User: The target is an acyl-CoA thioesterase from a Calditrichota bacterium: MRDIKMNPTGFTKEYEIRWCDVDPNMHMRHTVIGDITDHIRGVYFEQHDISFQKLREMMVGPVLLQYSVRFLREVMMYEKVLVEFQIKSLSRDLRKFRFYHRIYKMDGQIAAEVEVFGAWMDLVKRKITVPPDLVRGVLDHAPMADNFEWMD

The starting design is a 72-residue minibinder: GDRPRIYTVTVNKGDDGQLVLEITVEAADEESVDKLAPKLLKERRKAEERGDDPDTVQRAVDQVLEEFRREN

Modelled complex:
Amino acid sequence: MRDIKMNPTGFTKEYEIRWCDVDPNMHMRHTVIGDITDHIRGVYFEQHDISFQKLREMMVGPVLLQYSVRFLREVMMYEKVLVEFQIKSLSRDLRKFRFYHRIYKMDGQIAAEVEVFGAWMDLVKRKITVPPDLVRGVLDHAPMADNFEWMD
Amino acid sequence: GDRPRIYTVTVNKGDDGQLVLEITVEAADEESVDKLAPKLLKERRKAEERGDDPDTVQRAVDQVLEEFRREN
Repeated sequence: MRDIKMNPTGFTKEYEIRWCDVDPNMHMRHTVIGDITDHIRGVYFEQHDISFQKLREMMVGPVLLQYSVRFLREVMMYEKVLVEFQIKSLSRDLRKFRFYHRIYKMDGQIAAEVEVFGAWMDLVKRKITVPPDLVRGVLDHAPMADNFEWMD
Repeated sequence: GDRPRIYTVTVNKGDDGQLVLEITVEAADEESVDKLAPKLLKERRKAEERGDDPDTVQRAVDQVLEEFRREN
């Protein structure tokens, strides 16, 4: 891994921008931003024993209610980026969450930022619910943003 | 599905003086972002070439968004 001049503090994964990930101007398509940030959240939960299969068996899942993306700098084909995951905010009962992602270029500059606001849902009743204890334990140890704040 | 609901589109100046485009939508309608973002990013590139300030770019972006809502 190259030396990164920025100092990311969250959970990170490297991603290479492939030729299938770019638009005709050889810039990373904006849809890739959503894809790789969704992916890193899944990886984080899998590494902490919260698989899609376990969530399915519990009939509980996260639902995303709002998506925000900031486009700061272009990323070119064949560039590598470092994708970061942090928790920016939680309700005290953990039903609601705001996840935060930065996408770093290898020179340390931020190319994009993503915030996702959502909630845990009982998939049978289709109502917002307090997440199971297994999920609560993972959220307690998750990487928090420097500007983390409780929603309530 | 339901019609797209784009809450906000804003243009600000970043730390390096670059124009920063922010789009906020209901997460269930990512297709609207897929269609809209390229149009807005094109406006930002033109604005960067002209040296427009963020307020001028915001007005251009608002016009693109208004047209997008009428067509979709």

Where do they meet?

Expert: The binder's second strand pairs with the target strand running from Leu64 to Phe71, while its first helix lies near the target helix that carries His30. Every structure and outcome here is computed, and none is measured. Each trial makes one substitution in the incumbent, the best design so far.

User: What does Glu26Val do in the binder's second strand?

Expert: It ranks far worse. Glu26 only grazes target Leu65 and Gln66, yet the valine variant has no reliable pose. Such light contacts don't explain the loss.

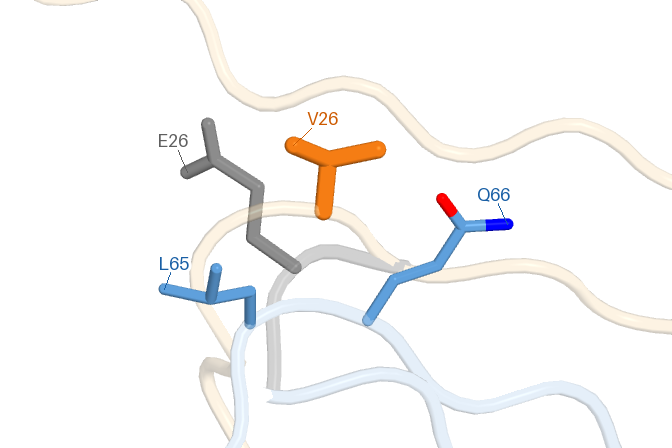
Glu26Val beside target Leu65 and Gln66, with the old side chain gray, the new one orange and target residues blue. Only one of the repeated predictions is pictured each time, with dashes for its possible hydrogen bonds; only those that persist from model to model count as bonds in the text.

User: And Tyr7Thr, in the first strand?

Expert: The ranking is about level. Tyrosine rests against target Gln66, which the smaller threonine hardly reaches, so that packing seems dispensable.

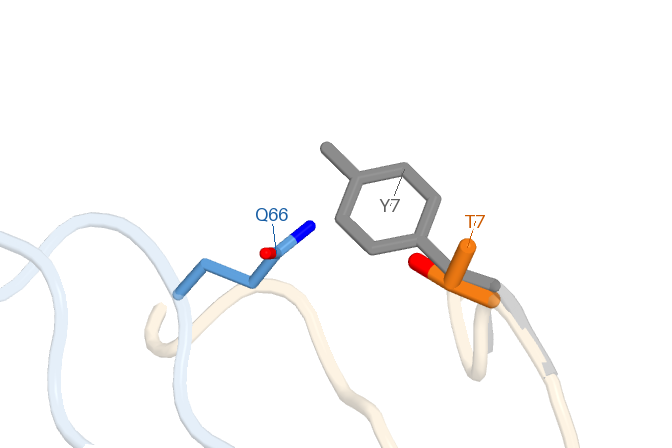
Tyr7Thr with target Gln66.

User: How does Leu21Lys fare in the second strand?

Expert: It brings a large predicted loss. Leu21 lies against target Phe71, and their backbones share a hydrogen bond. With lysine, no dependable pose emerges, perhaps because a charge suits this aromatic patch poorly.

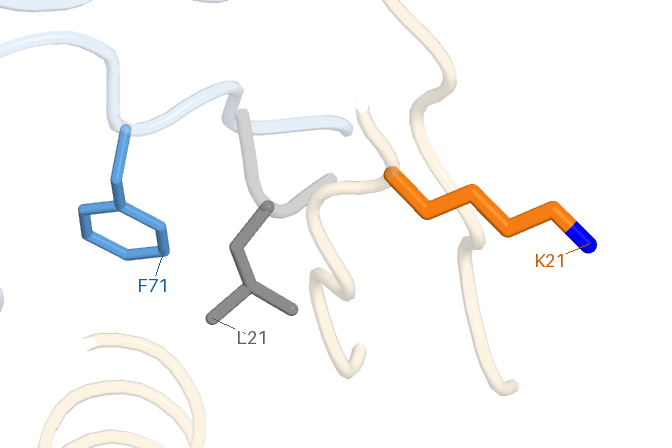
Leu21Lys, laid onto the earlier design's pose, with target Phe71.

User: What about Tyr7Gln?

Expert: It is predicted to bind about as well. Glutamine trades packing on target Gln66 for a hydrogen bond to it, with no clear advantage, so Tyr7 stays.

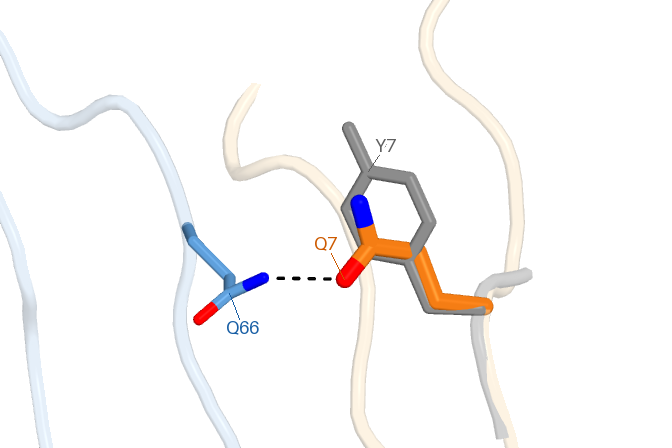
Tyr7Gln with target Gln66.

User: What happens with Arg44Asp, in the first helix?

Expert: The modelled interaction gets much weaker. Arg44 donates a hydrogen bond to the backbone of target Phe71, and the variant cannot be placed with confidence. Aspartate cannot donate that bond, and its charge may be unwelcome near target Glu74.

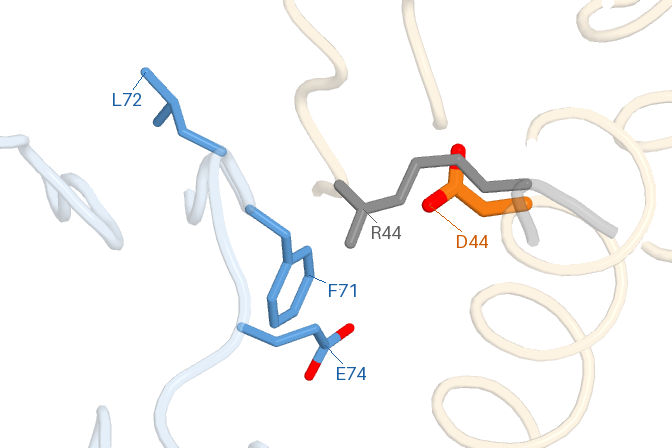
Arg44Asp, laid onto the earlier design's pose, with target Phe71, Leu72 and Glu74.

User: And Ala27Gly, in the loop after the second strand?

Expert: It ranks better and becomes the incumbent. Glycine keeps the backbone hydrogen bond to target Leu65 but gives up alanine's packing on Leu64, Leu65 and Gln66. Binder Ala28 now meets target Leu64, while binder Val25 loses its packing on target Tyr67. A more flexible loop may settle more comfortably, though the contacts alone don't explain the gain.

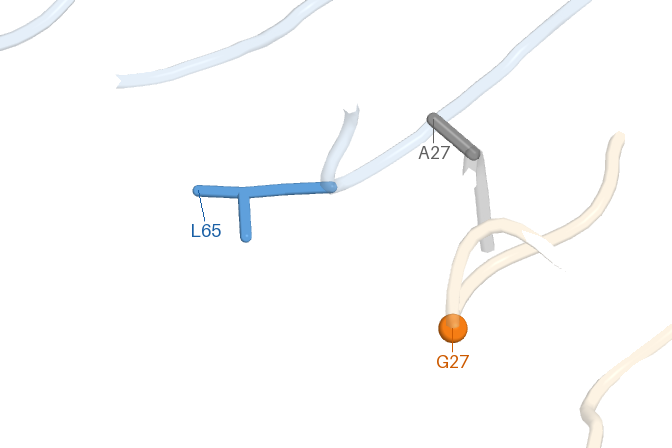
Ala27Gly with target Leu65, the old binder laid onto the new pose.

User: What does Glu30Arg do in the first helix?

Expert: It gives a predicted gain and is carried forward. The glutamate scarcely touches target Leu64 and, in the starting design, sits near the like-charged target Asp38. Arginine forms salt bridges with target Asp35 and Asp38, hydrogen-bonds to the Gly34 backbone, and lies against Gly34 and Tyr67. Binder Val25 also regains its packing. Reversing the charge probably turns repulsion into attraction.

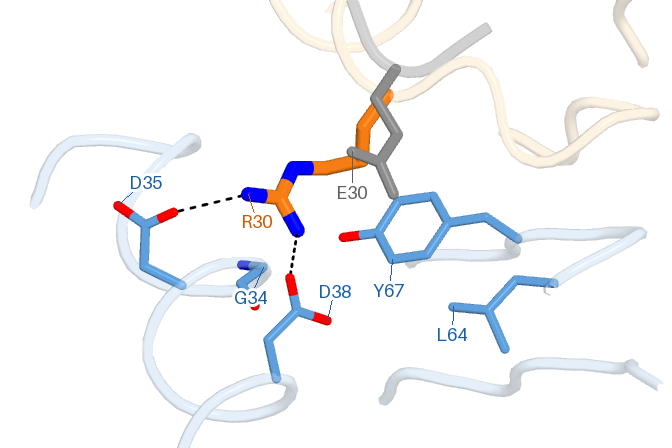
Glu30Arg with target Gly34, Asp35, Asp38, Leu64 and Tyr67.

User: And Val33Ile, further along that helix?

Expert: The modelled interaction barely changes, so valine stays. Both side chains rest on target Tyr67, and the extra carbon finds no new partner. Binder Arg30 loses its salt bridge to target Asp35.

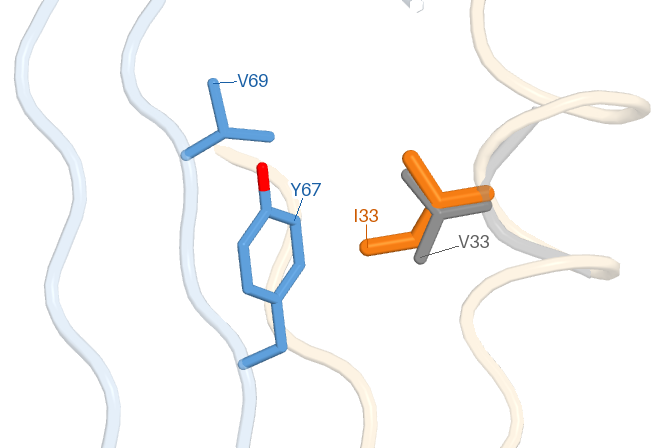
Val33Ile with target Tyr67 and Val69.

User: How about Gln18Lys, in the second strand?

Expert: It is predicted to bind worse. Glutamine brushes target Leu72 and Arg73, whereas lysine makes no lasting contact. Binder Asp16 also loses a hydrogen bond to target Gln109, and binder Arg44 a salt bridge to target Glu74. A positive charge near Arg73 may unsettle this end of the interface.

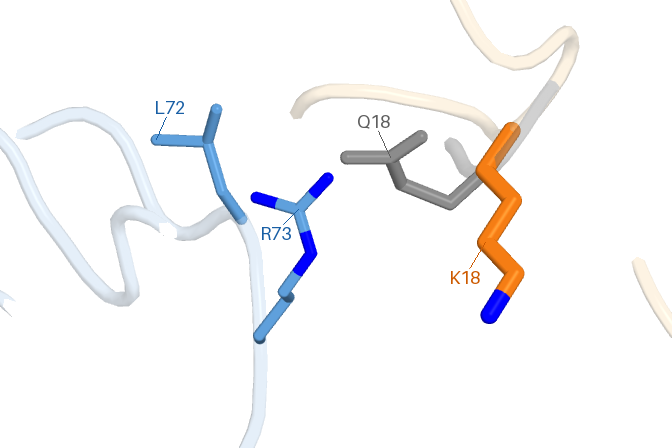
Gln18Lys with target Leu72 and Arg73.

User: What comes of Val33Phe?

Expert: The modelled interaction gets stronger, making this the incumbent. Valine packs only on target Tyr67, but phenylalanine spans Tyr67, Val69 and Phe71. The ring appears to cover a hydrophobic surface that valine and isoleucine cannot. Binder Glu22 gains a hydrogen bond to target Ser68, while binder Ala37 loses its packing on Phe71.

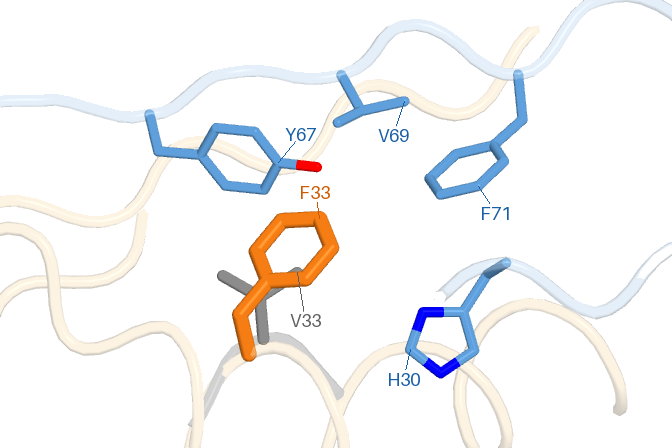
Val33Phe with target His30, Tyr67, Val69 and Phe71.

User: And Glu26Phe?

Expert: This one ranks worse. In the incumbent, Glu26 both packs on target Gln66 and hydrogen-bonds to it, and phenylalanine keeps only the packing. Together with the valine result, this suggests that the position prefers a polar side chain.

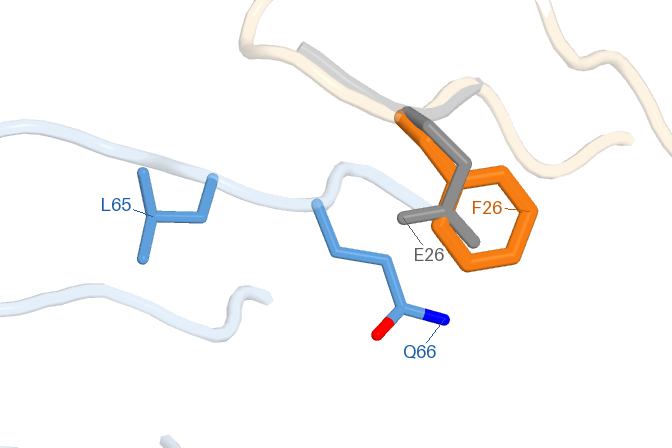
Glu26Phe with target Leu65 and Gln66.

User: What does Ala28Asp do in the loop?

Expert: There is no clear predicted gain or loss. Aspartate largely gives up alanine's packing on target Leu64, while binder Arg45 picks up a hydrogen bond to target His27 and a salt bridge to Glu74. Alanine stays.

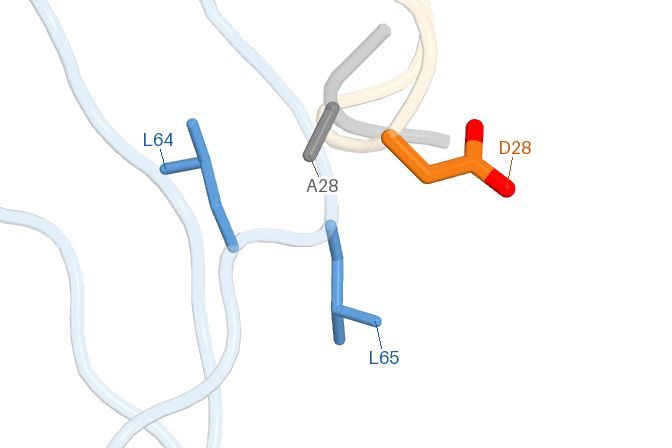
Ala28Asp with target Leu64 and Leu65.

User: And Val25Met, in the second strand?

Expert: It ranks about the same and is not kept. Methionine loses valine's packing on target Tyr67 but preserves the backbone hydrogen bond, which may be what matters here.

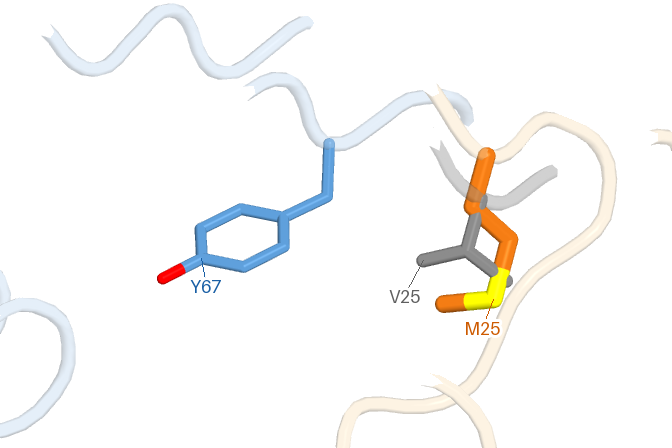
Val25Met with target Tyr67.

User: How does Leu21Ser fare?

Expert: It is a predicted loss. Serine keeps the backbone hydrogen bond to target Phe71 but no longer packs on it. Binder Val25 and Ala28 lose their packing too, and the salt bridge to target Glu74 passes from binder Arg44 to Arg45. With lysine also losing, a hydrophobic side chain seems preferred.

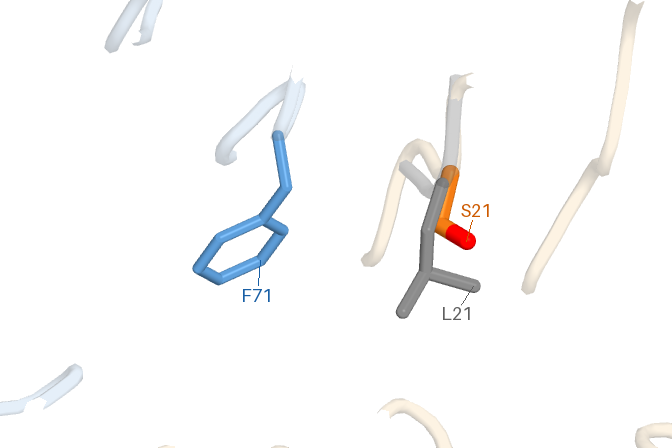
Leu21Ser with target Phe71.

User: What about its neighbour, with Glu22Asp?

Expert: The modelled interaction holds roughly steady, and Glu22 remains. The shorter aspartate still lies against target Arg70 but loses the hydrogen bond to Ser68. Binder Leu21, Val25 and Ala28 lose packing, possibly offset by new contacts from binder Gln18 to the target Leu72 backbone and from binder Leu41 to target His30.

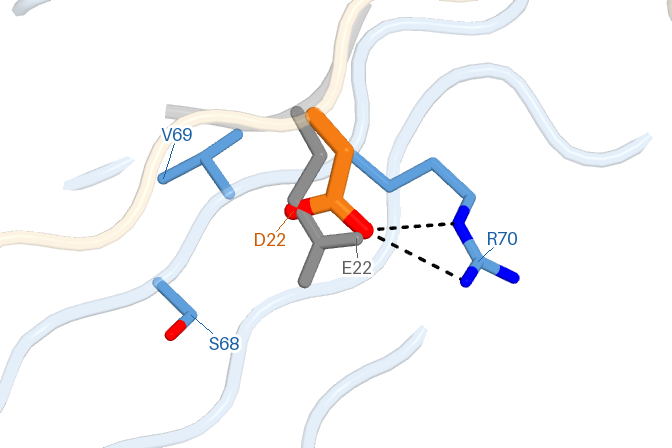
Glu22Asp with target Ser68, Val69 and Arg70.

User: And Pro38Ala, in the first helix?

Expert: It is predicted to bind better and becomes the incumbent. Proline presses on target His30, which alanine only skims. Binder Leu41 now packs on His30, and binder Glu22 forms a salt bridge with target Arg70, though binder Ala28 slips away from target Leu64. Removing a proline may let the helix sit more favorably.

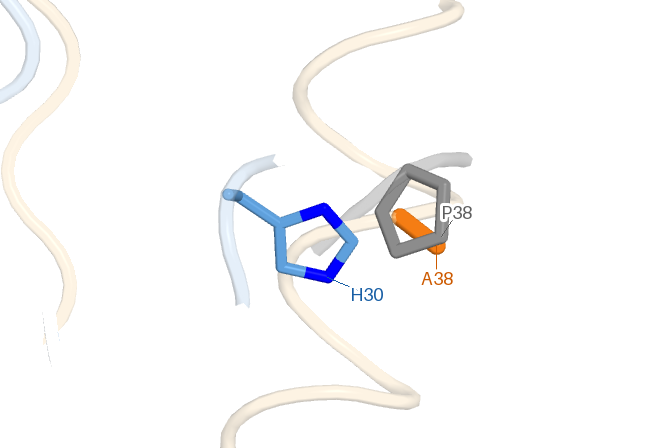
Pro38Ala with target His30.

User: What does Ala28Asn do?

Expert: It leaves the ranking much as it is, so alanine stays. Asparagine restores packing on target Leu64, but binder Arg30 no longer packs on target Gly34, nor binder Phe33 on target Phe71. These changes may cancel.

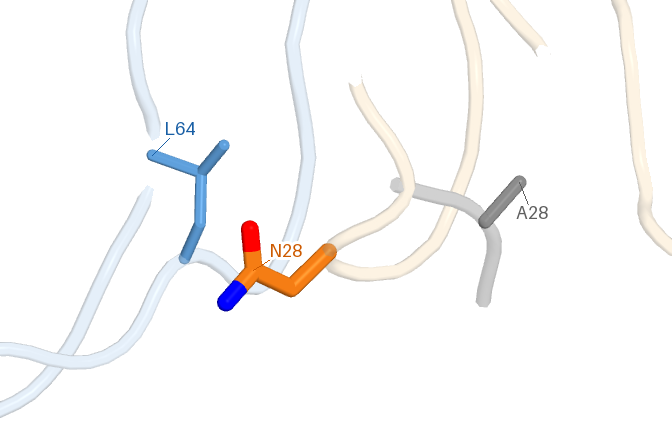
Ala28Asn with target Leu64, the old binder laid onto the new pose.

User: And Asn12Glu, in the first strand?

Expert: Predicted binding is about unchanged, and the substitution is not kept. Asparagine has no steady partner on the target, whereas glutamate forms a salt bridge with target Arg70. Binder Glu22 loses its own bridge to that arginine, so the interaction seems merely to move.

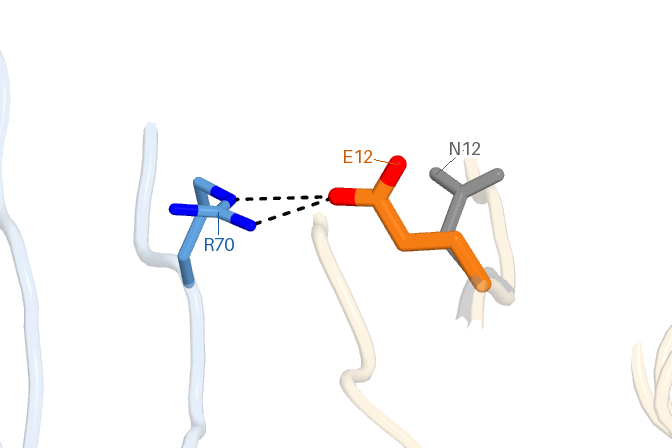
Asn12Glu with target Arg70.

User: Which design is best overall?

Expert: The one carrying Ala27Gly, Glu30Arg, Val33Phe and Pro38Ala. It ranks far better than the start, and its interface is predicted with confidence.

Its sequence is: GDRPRIYTVTVNKGDDGQLVLEITVEGADRESFDKLAAKLLKERRKAEERGDDPDTVQRAVDQVLEEFRREN

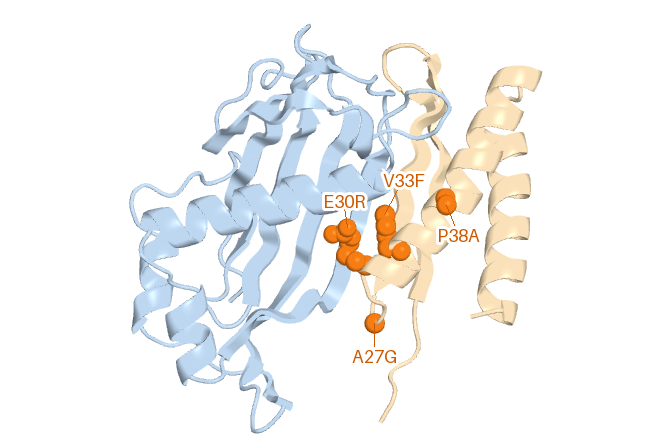
The whole final complex, with the target pale blue, the binder pale orange and the side chains that differ from the start as orange spheres.

User: So what does this target want from a binder?

Expert: The predictions favor a strand whose backbone pairs, at binder positions 21, 23 and 25, with target Phe71, Val69 and Tyr67. They favor hydrophobic cover for those same target residues, with leucine at binder position 21 and an aromatic ring at 33. Arginine suits position 30, facing target Asp35 and Asp38, and position 44, beside the target Phe71 backbone and Glu74. Glutamate suits position 26, next to target Gln66. Glycine is preferred to alanine at 27, and alanine to proline at 38.

Binder positions 7, 12, 22, 25 and 28 tolerate the substitutions tried, without clear benefit. The predictions argue against polar or charged side chains at 21, hydrophobic ones at 26, acidic ones at 30 or 44, and lysine at 18.